The target was a bacterial L-rhamnose mutarotase.

Target sequence: MEIRNQESRISNSQEQSMFSRGLCMKLRPGCYAEYKRYHDELWPELAKSMSDNDVSMAIFRHGDRLFLHTAAPSEEHWARSRNVDVLDKWHEVMKALLETDENGEIIFDDLETAFEFGIFKD

Starting minibinder sequence: GPSPEEILEASRRVARFGRLVLAVMARNLEARAAAGEADSEATRFARRRYRRDTRKFRRFLELTRRFARGESTPAEDRELLSLQRYLNAGI

Modelled complex:
């Protein structure tokens, strides 16, 4: 810790930099209201997994596209939040609401980061 | 669709993230065993999930390698994209 404190005196932003990730999804026709209801009433185990790992998330809609932004103190915090027993069941429910590819996987398209500022800048 | 460069950049991010996810799963299974819970129903479920995701991650790495070398088929490229999506899966 003391060596890290010396490094932080050189660059405070490194210790405060947040990991962030963007994903894009596509709604099946007519499914936004049900998608929103599932998130408004998020399964307690999923909510706990995210809060226990300091994950913040916002999902935005434009047309039939959903844009997910997630933030956490590190990529490992986000990775830990995915280790929750009900995730497989959650994804099976989501497959009825979100478009899937030819192999049946939900289209979770990775978004390239175009710009980061403030707490996200490393 | 995504360019070859976009596919490879996504694969680099997925490879880093997938290693973290698998390491988290492995540590969780070790902790359960140390707590005397190796044979519980919850631990058996977690172990099956870990084995499945390890297989998917190994396939993802192989298909990324073949794609990068120009050795993949169109069907393998579609499988690679599906594996990226699986491994990207949010909450």
């Amino acid at each position: 810790m003391e060596i890290r404190n010396q490094e932080s005196r050189i660059s405070n932003s490194q210790e405060q930099s947040m990991f962030s990730r963007g994903l894009c999804m596509k709604l099946r026709p007519g499914c936004y209201a049900e998608y929103k209801r599932y998130h408004d009433e998020l399964w307690p185990e999923l909510a706990k997994s995210m809060s226990d790992n300091d994950v913040s998330m916002a999902i935005f809609r434009h047309g039939d596209r959903l844009f997910l932004h997630t933030a956490a103190p590190s990529e490992e915090h986000w990775a830990r939040s995915r280790n929750v027993d009900v995730l497989d069941k959650w994804h099976e429910v989501m497959k009825a609401l979100l478009e899937t590819d030819e192999n049946g996987e939900i289209i979770f398209d990775d978004l390239e980061t175009a710009f980061e500022f403030g707490i996200f800048k490393d | 669709g995504p360019s070859p460069e976009e596919i490879l950049e996504a694969s680099r991010r997925v490879a880093r993230f997938g290693r973290l996810v698998l390491a988290v799963m492995a540590r969780n299974l070790e902790a359960r065993a140390a707590a005397g819970e190796a044979d519980s129903e919850a631990t058996r479920f977690a172990r099956r999930r870990y084995r499945r995701d390890t297989r998917k991650f190994r396939r993802f790495l192989e298909l990324t390698r073949r794609f990068a070398r120009g050795e993949s088929t169109p069907a393998e490229d579609r499988e690679l994209l599906s594996l990226q999506r699986y491994l990207n899966a949010g909450i």

All structures and binding effects described here were computed, and would need to be confirmed by experiment.

The first mutant, L20->F/R27->K, altered helix 1 of the starting design, which served as the initial baseline. Binder L20 had packed against target E75, and R27 had formed a salt bridge with target E76. The pair appeared detrimental to predicted binding. F20 reached both glutamates, but K27 only grazed E76, and packing by binder F45 and I91 was lost. The broken salt bridge was a plausible cause, although the two edits were not separated.

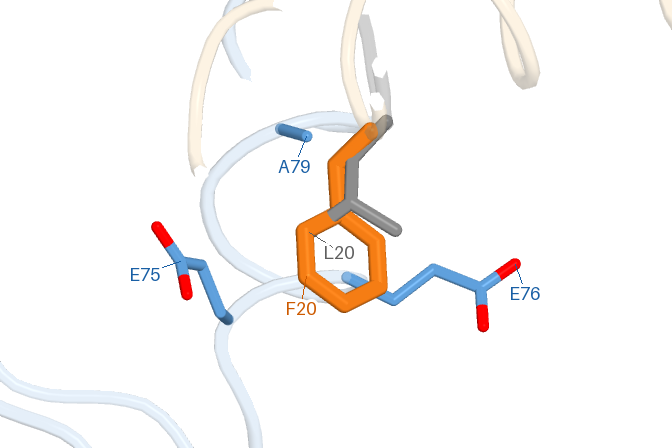
Close-up of L20->F with target E75, E76 and A79, showing the old side chain in gray, the new one in orange and target residues in blue. Here and below, any dashes link polar atoms that lie close in one sampled model; the text follows the consensus of the predictions, so the two can differ.

I91->F changed the binder's C-terminal residue, which had rested against target M50. The edit yielded a tighter predicted binder and became the baseline. F91 packed against target H39, L42, M50, M57 and W90, so the larger ring probably filled a mostly hydrophobic pocket that isoleucine had only begun to occupy.

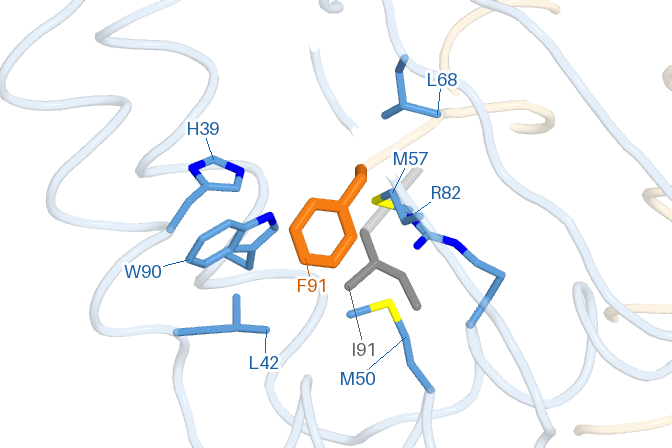
Close-up of I91->F with target H39, L42, M50, M57, L68, R82 and W90.

G90->S added a side chain in the binder's C-terminal loop, where the glycine backbone had hydrogen-bonded to target R82. Modelled binding dropped. S90 made a backbone hydrogen bond to target H91 instead and touched F108, while binder F91 lost target H39, L42 and W90. Even a small side chain seemed to shift the tail and partly unseat its last residue.

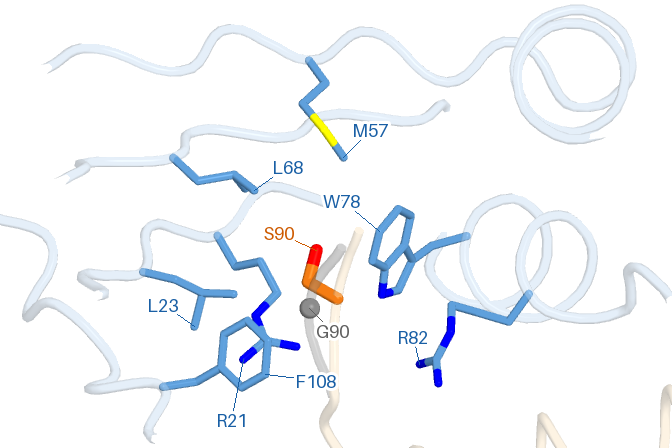
Close-up of G90->S with target R21, L23, M57, L68, W78, R82 and F108.

R27->I replaced the helix 1 arginine that paired with target E76. The complex was predicted to be less tight than the baseline. I27 made no lasting contact with the target. Together with the earlier lysine mutant, this suggested that reaching E76 took the length and charged head of arginine.

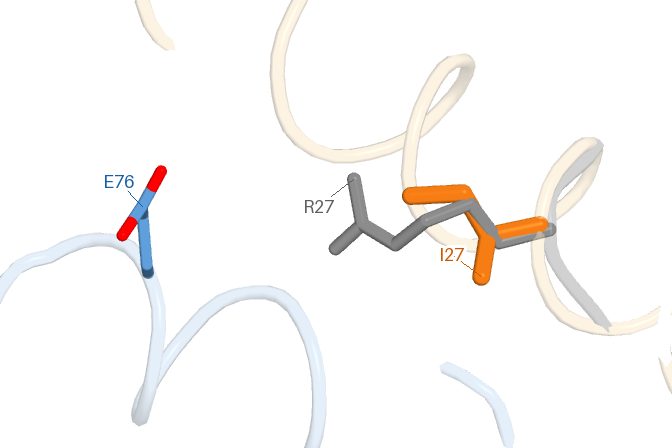
Close-up of R27->I with target E76.

In V21->R/R78->A, the binder's helix 1 valine had packed on target A79, and its helix 3 arginine had lain against target E102 in a salt bridge. The edits appeared inconsequential for predicted binding and were not retained. Binder R21 only brushed A79, and A78 had little contact with target E102 or N103. Neither original interaction seemed essential, unless the edits had offsetting effects.

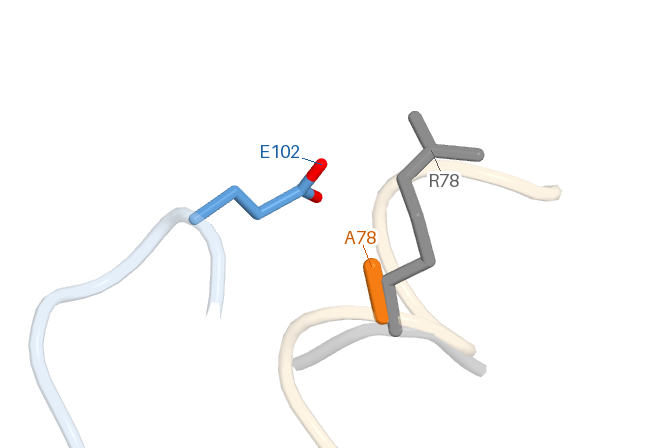
Close-up of R78->A with target E102.

R16->A removed a salt bridge between binder helix 1 and target E75. It yielded a binder predicted to be equivalent to the baseline, which was kept. A16 had no persistent target contact. Exposed ion pairs often gain little over solvation by water, which may have applied here, though the contacts did not explain why R16 was dispensable when R27 was not.

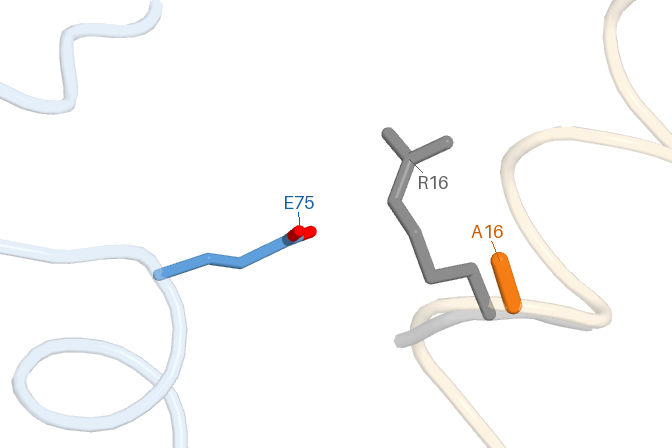
Close-up of R16->A with target E75.

V24->Q was tried at a helix 1 position that had packed against target R80 and N83. Predicted binding fell sharply. Q24 kept R80 but lost N83, and binder F91, some way off, lost target H39 and L42. A longer, polar side chain may have fitted poorly between the helices and changed how the whole binder sat.

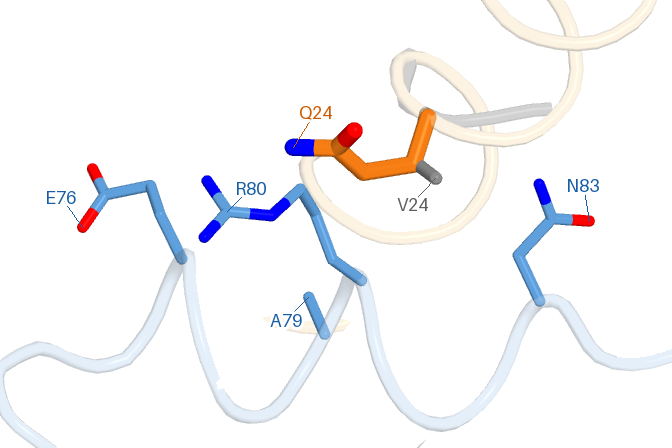
Close-up of V24->Q with target E76, A79, R80 and N83.

F17->R/V24->S changed two hydrophobic residues of binder helix 1: F17 had lain across target E75, W78 and A79, and V24 against R80 and N83. The variant was modelled to bind less tightly than the baseline. R17 formed a salt bridge with E75 but left W78 and A79 and pressed against the like-charged target R21. S24 retained only R80, and binder F91 again lost target H39 and L42. The new ion pair probably failed to repay the lost packing, although the cost could not be divided between the edits.

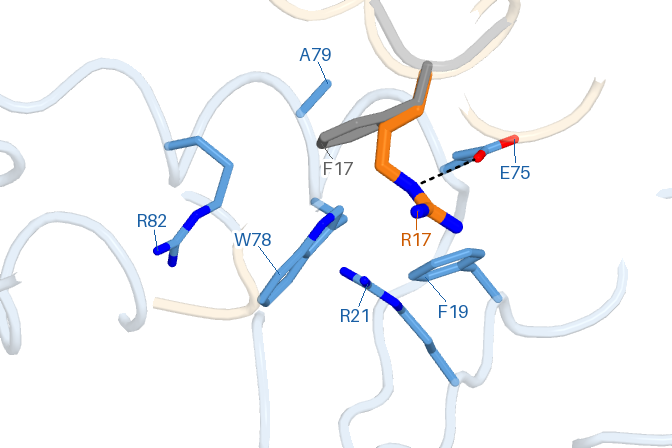
Close-up of F17->R with target F19, R21, E75, W78, A79 and R82.

In R49->Y/A89->Q, the binder's helix 2 arginine had formed a salt bridge with target D88, and its tail alanine had packed on target F108. The combination appeared strongly detrimental to predicted binding. Y49 lay against D88 without a complementary charge, and Q89 made only glancing contacts with target W78, R82, L87, H91 and F108. Either the lost ion pair or the looser tail contact could have been responsible.

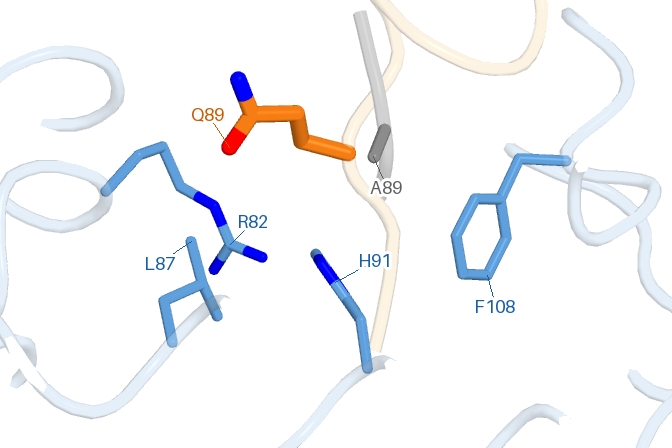
Close-up of A89->Q with target R82, L87, H91 and F108.

R16->K/S82->D altered the helix 1 partner of target E75 and a helix 3 serine that had hydrogen-bonded to target D101 and N103. It yielded a much looser predicted binder. K16 preserved the salt bridge, whereas D82 sat close to the acidic target D101 and E102. Binder R78 lost its salt bridge to E102, R85 its packing on D101, and G90 its hydrogen bond to target R82. Because position 16 had tolerated alanine, repulsion of the aspartate was the likelier cause.

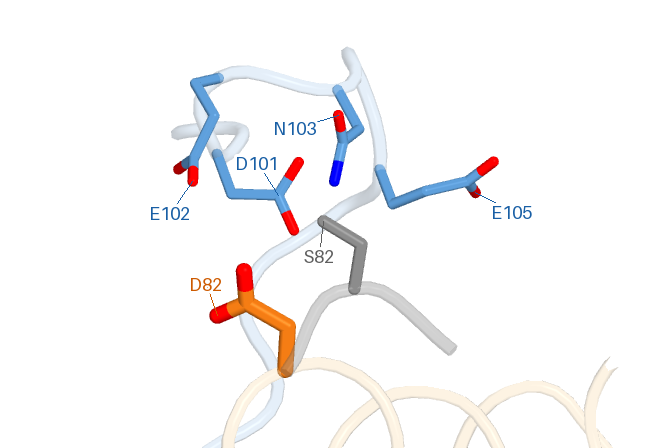
Close-up of S82->D with target D101, E102, N103 and E105.

F17->L substituted an aliphatic side chain for the helix 1 ring that covered target E75, W78 and A79. Binding dropped steeply in the model. L17 kept E75 and W78 but not A79; in the binder's tail, G90 lost its bond to target R82 and F91 its contact with H39. Hydrophobicity alone seemed insufficient here, and the ring's breadth may have helped to position the binder.

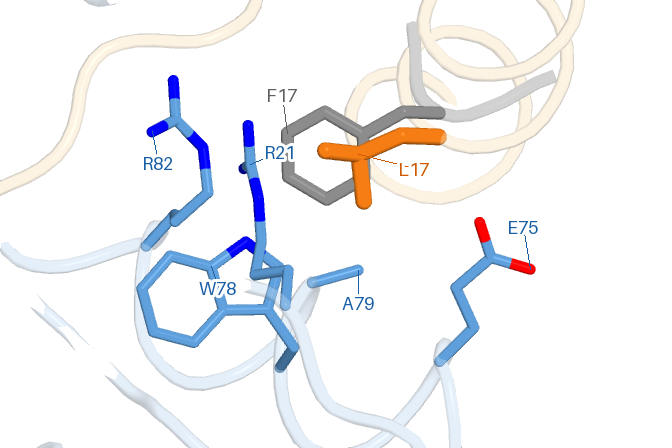
Close-up of F17->L with target R21, E75, W78, A79 and R82.

G90->E placed an acid at the tail position whose backbone had bonded to target R82. The complex was predicted to be far less tight than the baseline. E90 hydrogen-bonded to target H91 but approached the like-charged D88. Binder F17 also moved from target E75, W78 and A79 to F19 and R21. Added bulk and charge repulsion had probably forced a different pose.

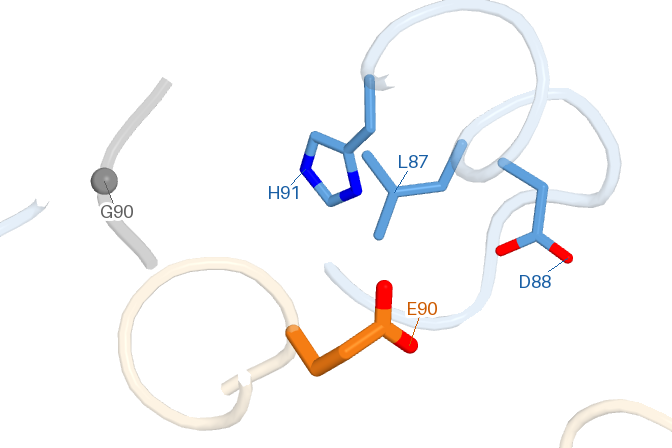
Close-up of G90->E with target L87, D88 and H91, the previous binder superposed on the new pose.

A89->R/F91->Q changed both neighbours of the tail glycine. Binder A89 had packed on target F108, and F91 had occupied the pocket of H39, L42, M50, M57 and W90. The pair appeared beneficial to predicted binding and became the baseline. R89 packed against target R82 and L87. Q91 retained packing with H39, M57 and W90, and added backbone hydrogen bonds with H39 and W90 and a hydrogen bond to R82. Binder R49 meanwhile exchanged target D88 for N83 and D85. The pocket's polar groups may have rewarded a residue able both to pack and to hydrogen-bond, but neither edit was tested alone.

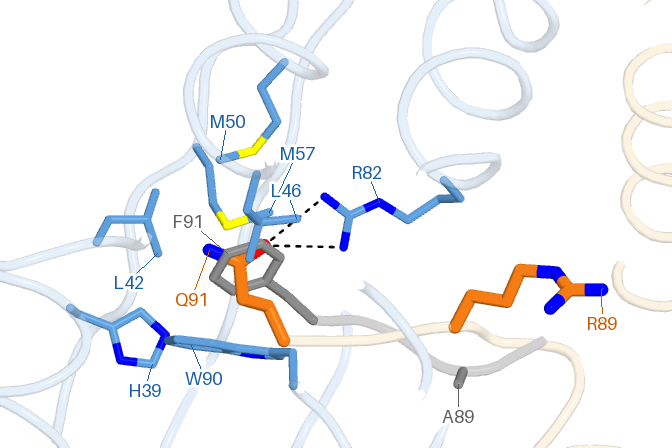
Close-up of A89->R/F91->Q with target H39, L42, L46, M50, M57, R82 and W90.

F17->Q introduced an amide where the helix 1 ring still rested on target E75, W78 and A79. It yielded a looser predicted binder. Q17 hydrogen-bonded to target R21 but gave up the ring's packing. As with the arginine mutant, a polar interaction seemed a poor replacement for covering this patch.

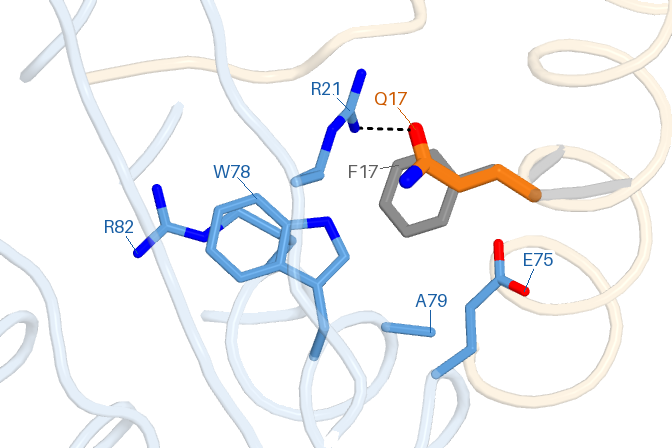
Close-up of F17->Q with target R21, E75, W78, A79 and R82.

V21->D/Q91->F was tried at the helix 1 contact with target A79 and at the terminal residue that engaged target H39, M57, R82 and W90. Modelled binding held steady, and the baseline was kept. D21 only skimmed A79 and R82, while F91 did not regain its earlier fit and lay loosely near target M25, L68, W90, H91 and F108. New packing by binder L20 on target E76 and A79, and by N28 on N83, may have compensated. The result cautioned against crediting Q91 alone for the earlier gain.

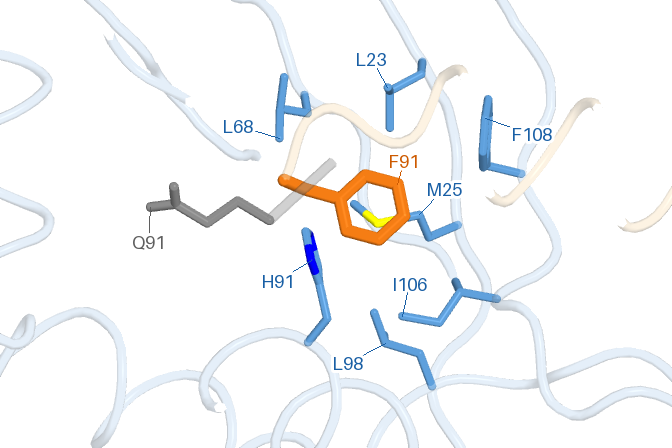
Close-up of Q91->F with target L23, M25, L68, H91, L98, I106 and F108.

F17->Q/G90->A replaced the binder ring on target E75, W78 and A79 along with the glycine whose backbone bonded to target R82 and H91. The variant was predicted to bind much less tightly than the baseline. Q17 made only marginal contacts. A90 kept the backbone bonds and packed on target W78 and F108, but binder N88 lost target L23 and its bond to the F108 backbone, and binder R85 lost its salt bridge to D109. The decline exceeded that of F17->Q alone, suggesting that even a methyl group at position 90 disturbed the tail.

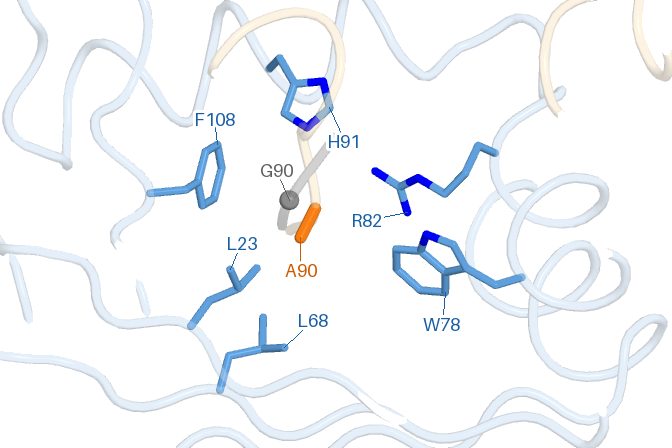
Close-up of G90->A with target L23, L68, W78, R82, H91 and F108.

S82->L replaced the helix 3 serine that hydrogen-bonded to target D101 and N103 and packed against N103 and E105. The edit appeared severely detrimental to predicted binding. L82 made no stable target contact, and binder R13, R16 and V21 lost interactions with target D110, E75 and A79, respectively. Unable to hydrogen-bond through its side chain, and probably too bulky for this polar loop, leucine seemed to displace the binder.

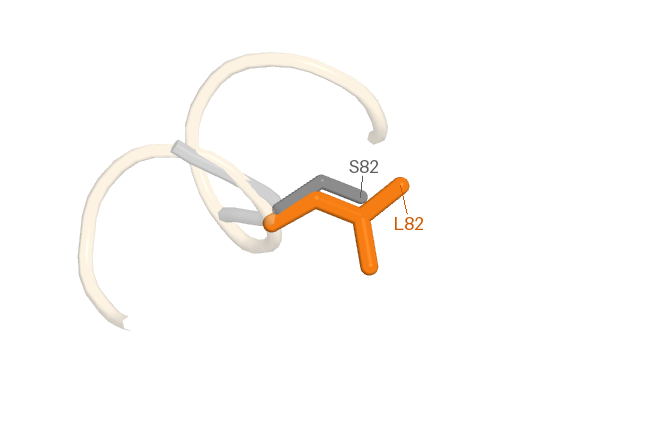
Close-up of S82->L, the previous binder superposed on the new pose, with no target residue near enough to be drawn.

The best design overall came from I91->F followed by A89->R/F91->Q, and so differed from the start by A89->R/I91->Q. It was predicted to bind far better than the starting design, with a confidently modelled interface.

Final sequence: GPSPEEILEASRRVARFGRLVLAVMARNLEARAAAGEADSEATRFARRRYRRDTRKFRRFLELTRRFARGESTPAEDRELLSLQRYLNRGQ

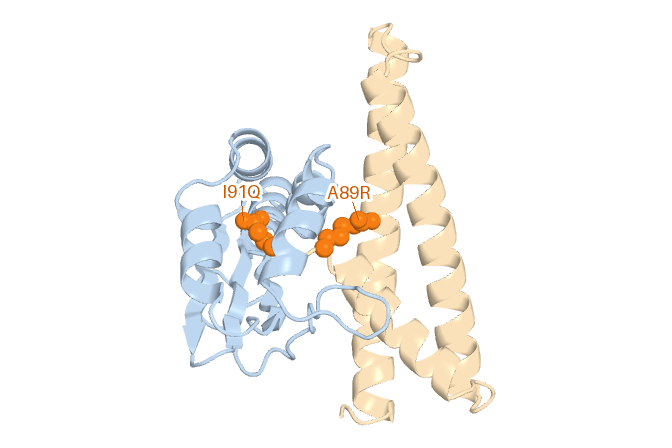
The final complex, with the target in pale blue, the binder in pale orange and side chains that differ from the start as orange spheres.

Overall, the predictions favored a binder whose helix 1 presented an aromatic F17 to target E75, W78 and A79, a compact hydrophobic V24 to R80 and N83, and R27 to E76. Helix 3 was best served by the small, neutral hydrogen-bonding S82 beside target D101 and N103. In the tail, they favored glycine at position 90 and a terminal residue reaching target H39, M57 and W90, with phenylalanine preferred to isoleucine and the R89/Q91 pair preferred to A89/F91. Binder position 16 was permissive, as were 21 and 78 in paired edits, whereas the value of R49 was not isolated. The changes to avoid were leucine or polar residues at 17, polar residues at 24, loss of arginine at 27, an acidic or bulky residue at 82, and a side chain at 90.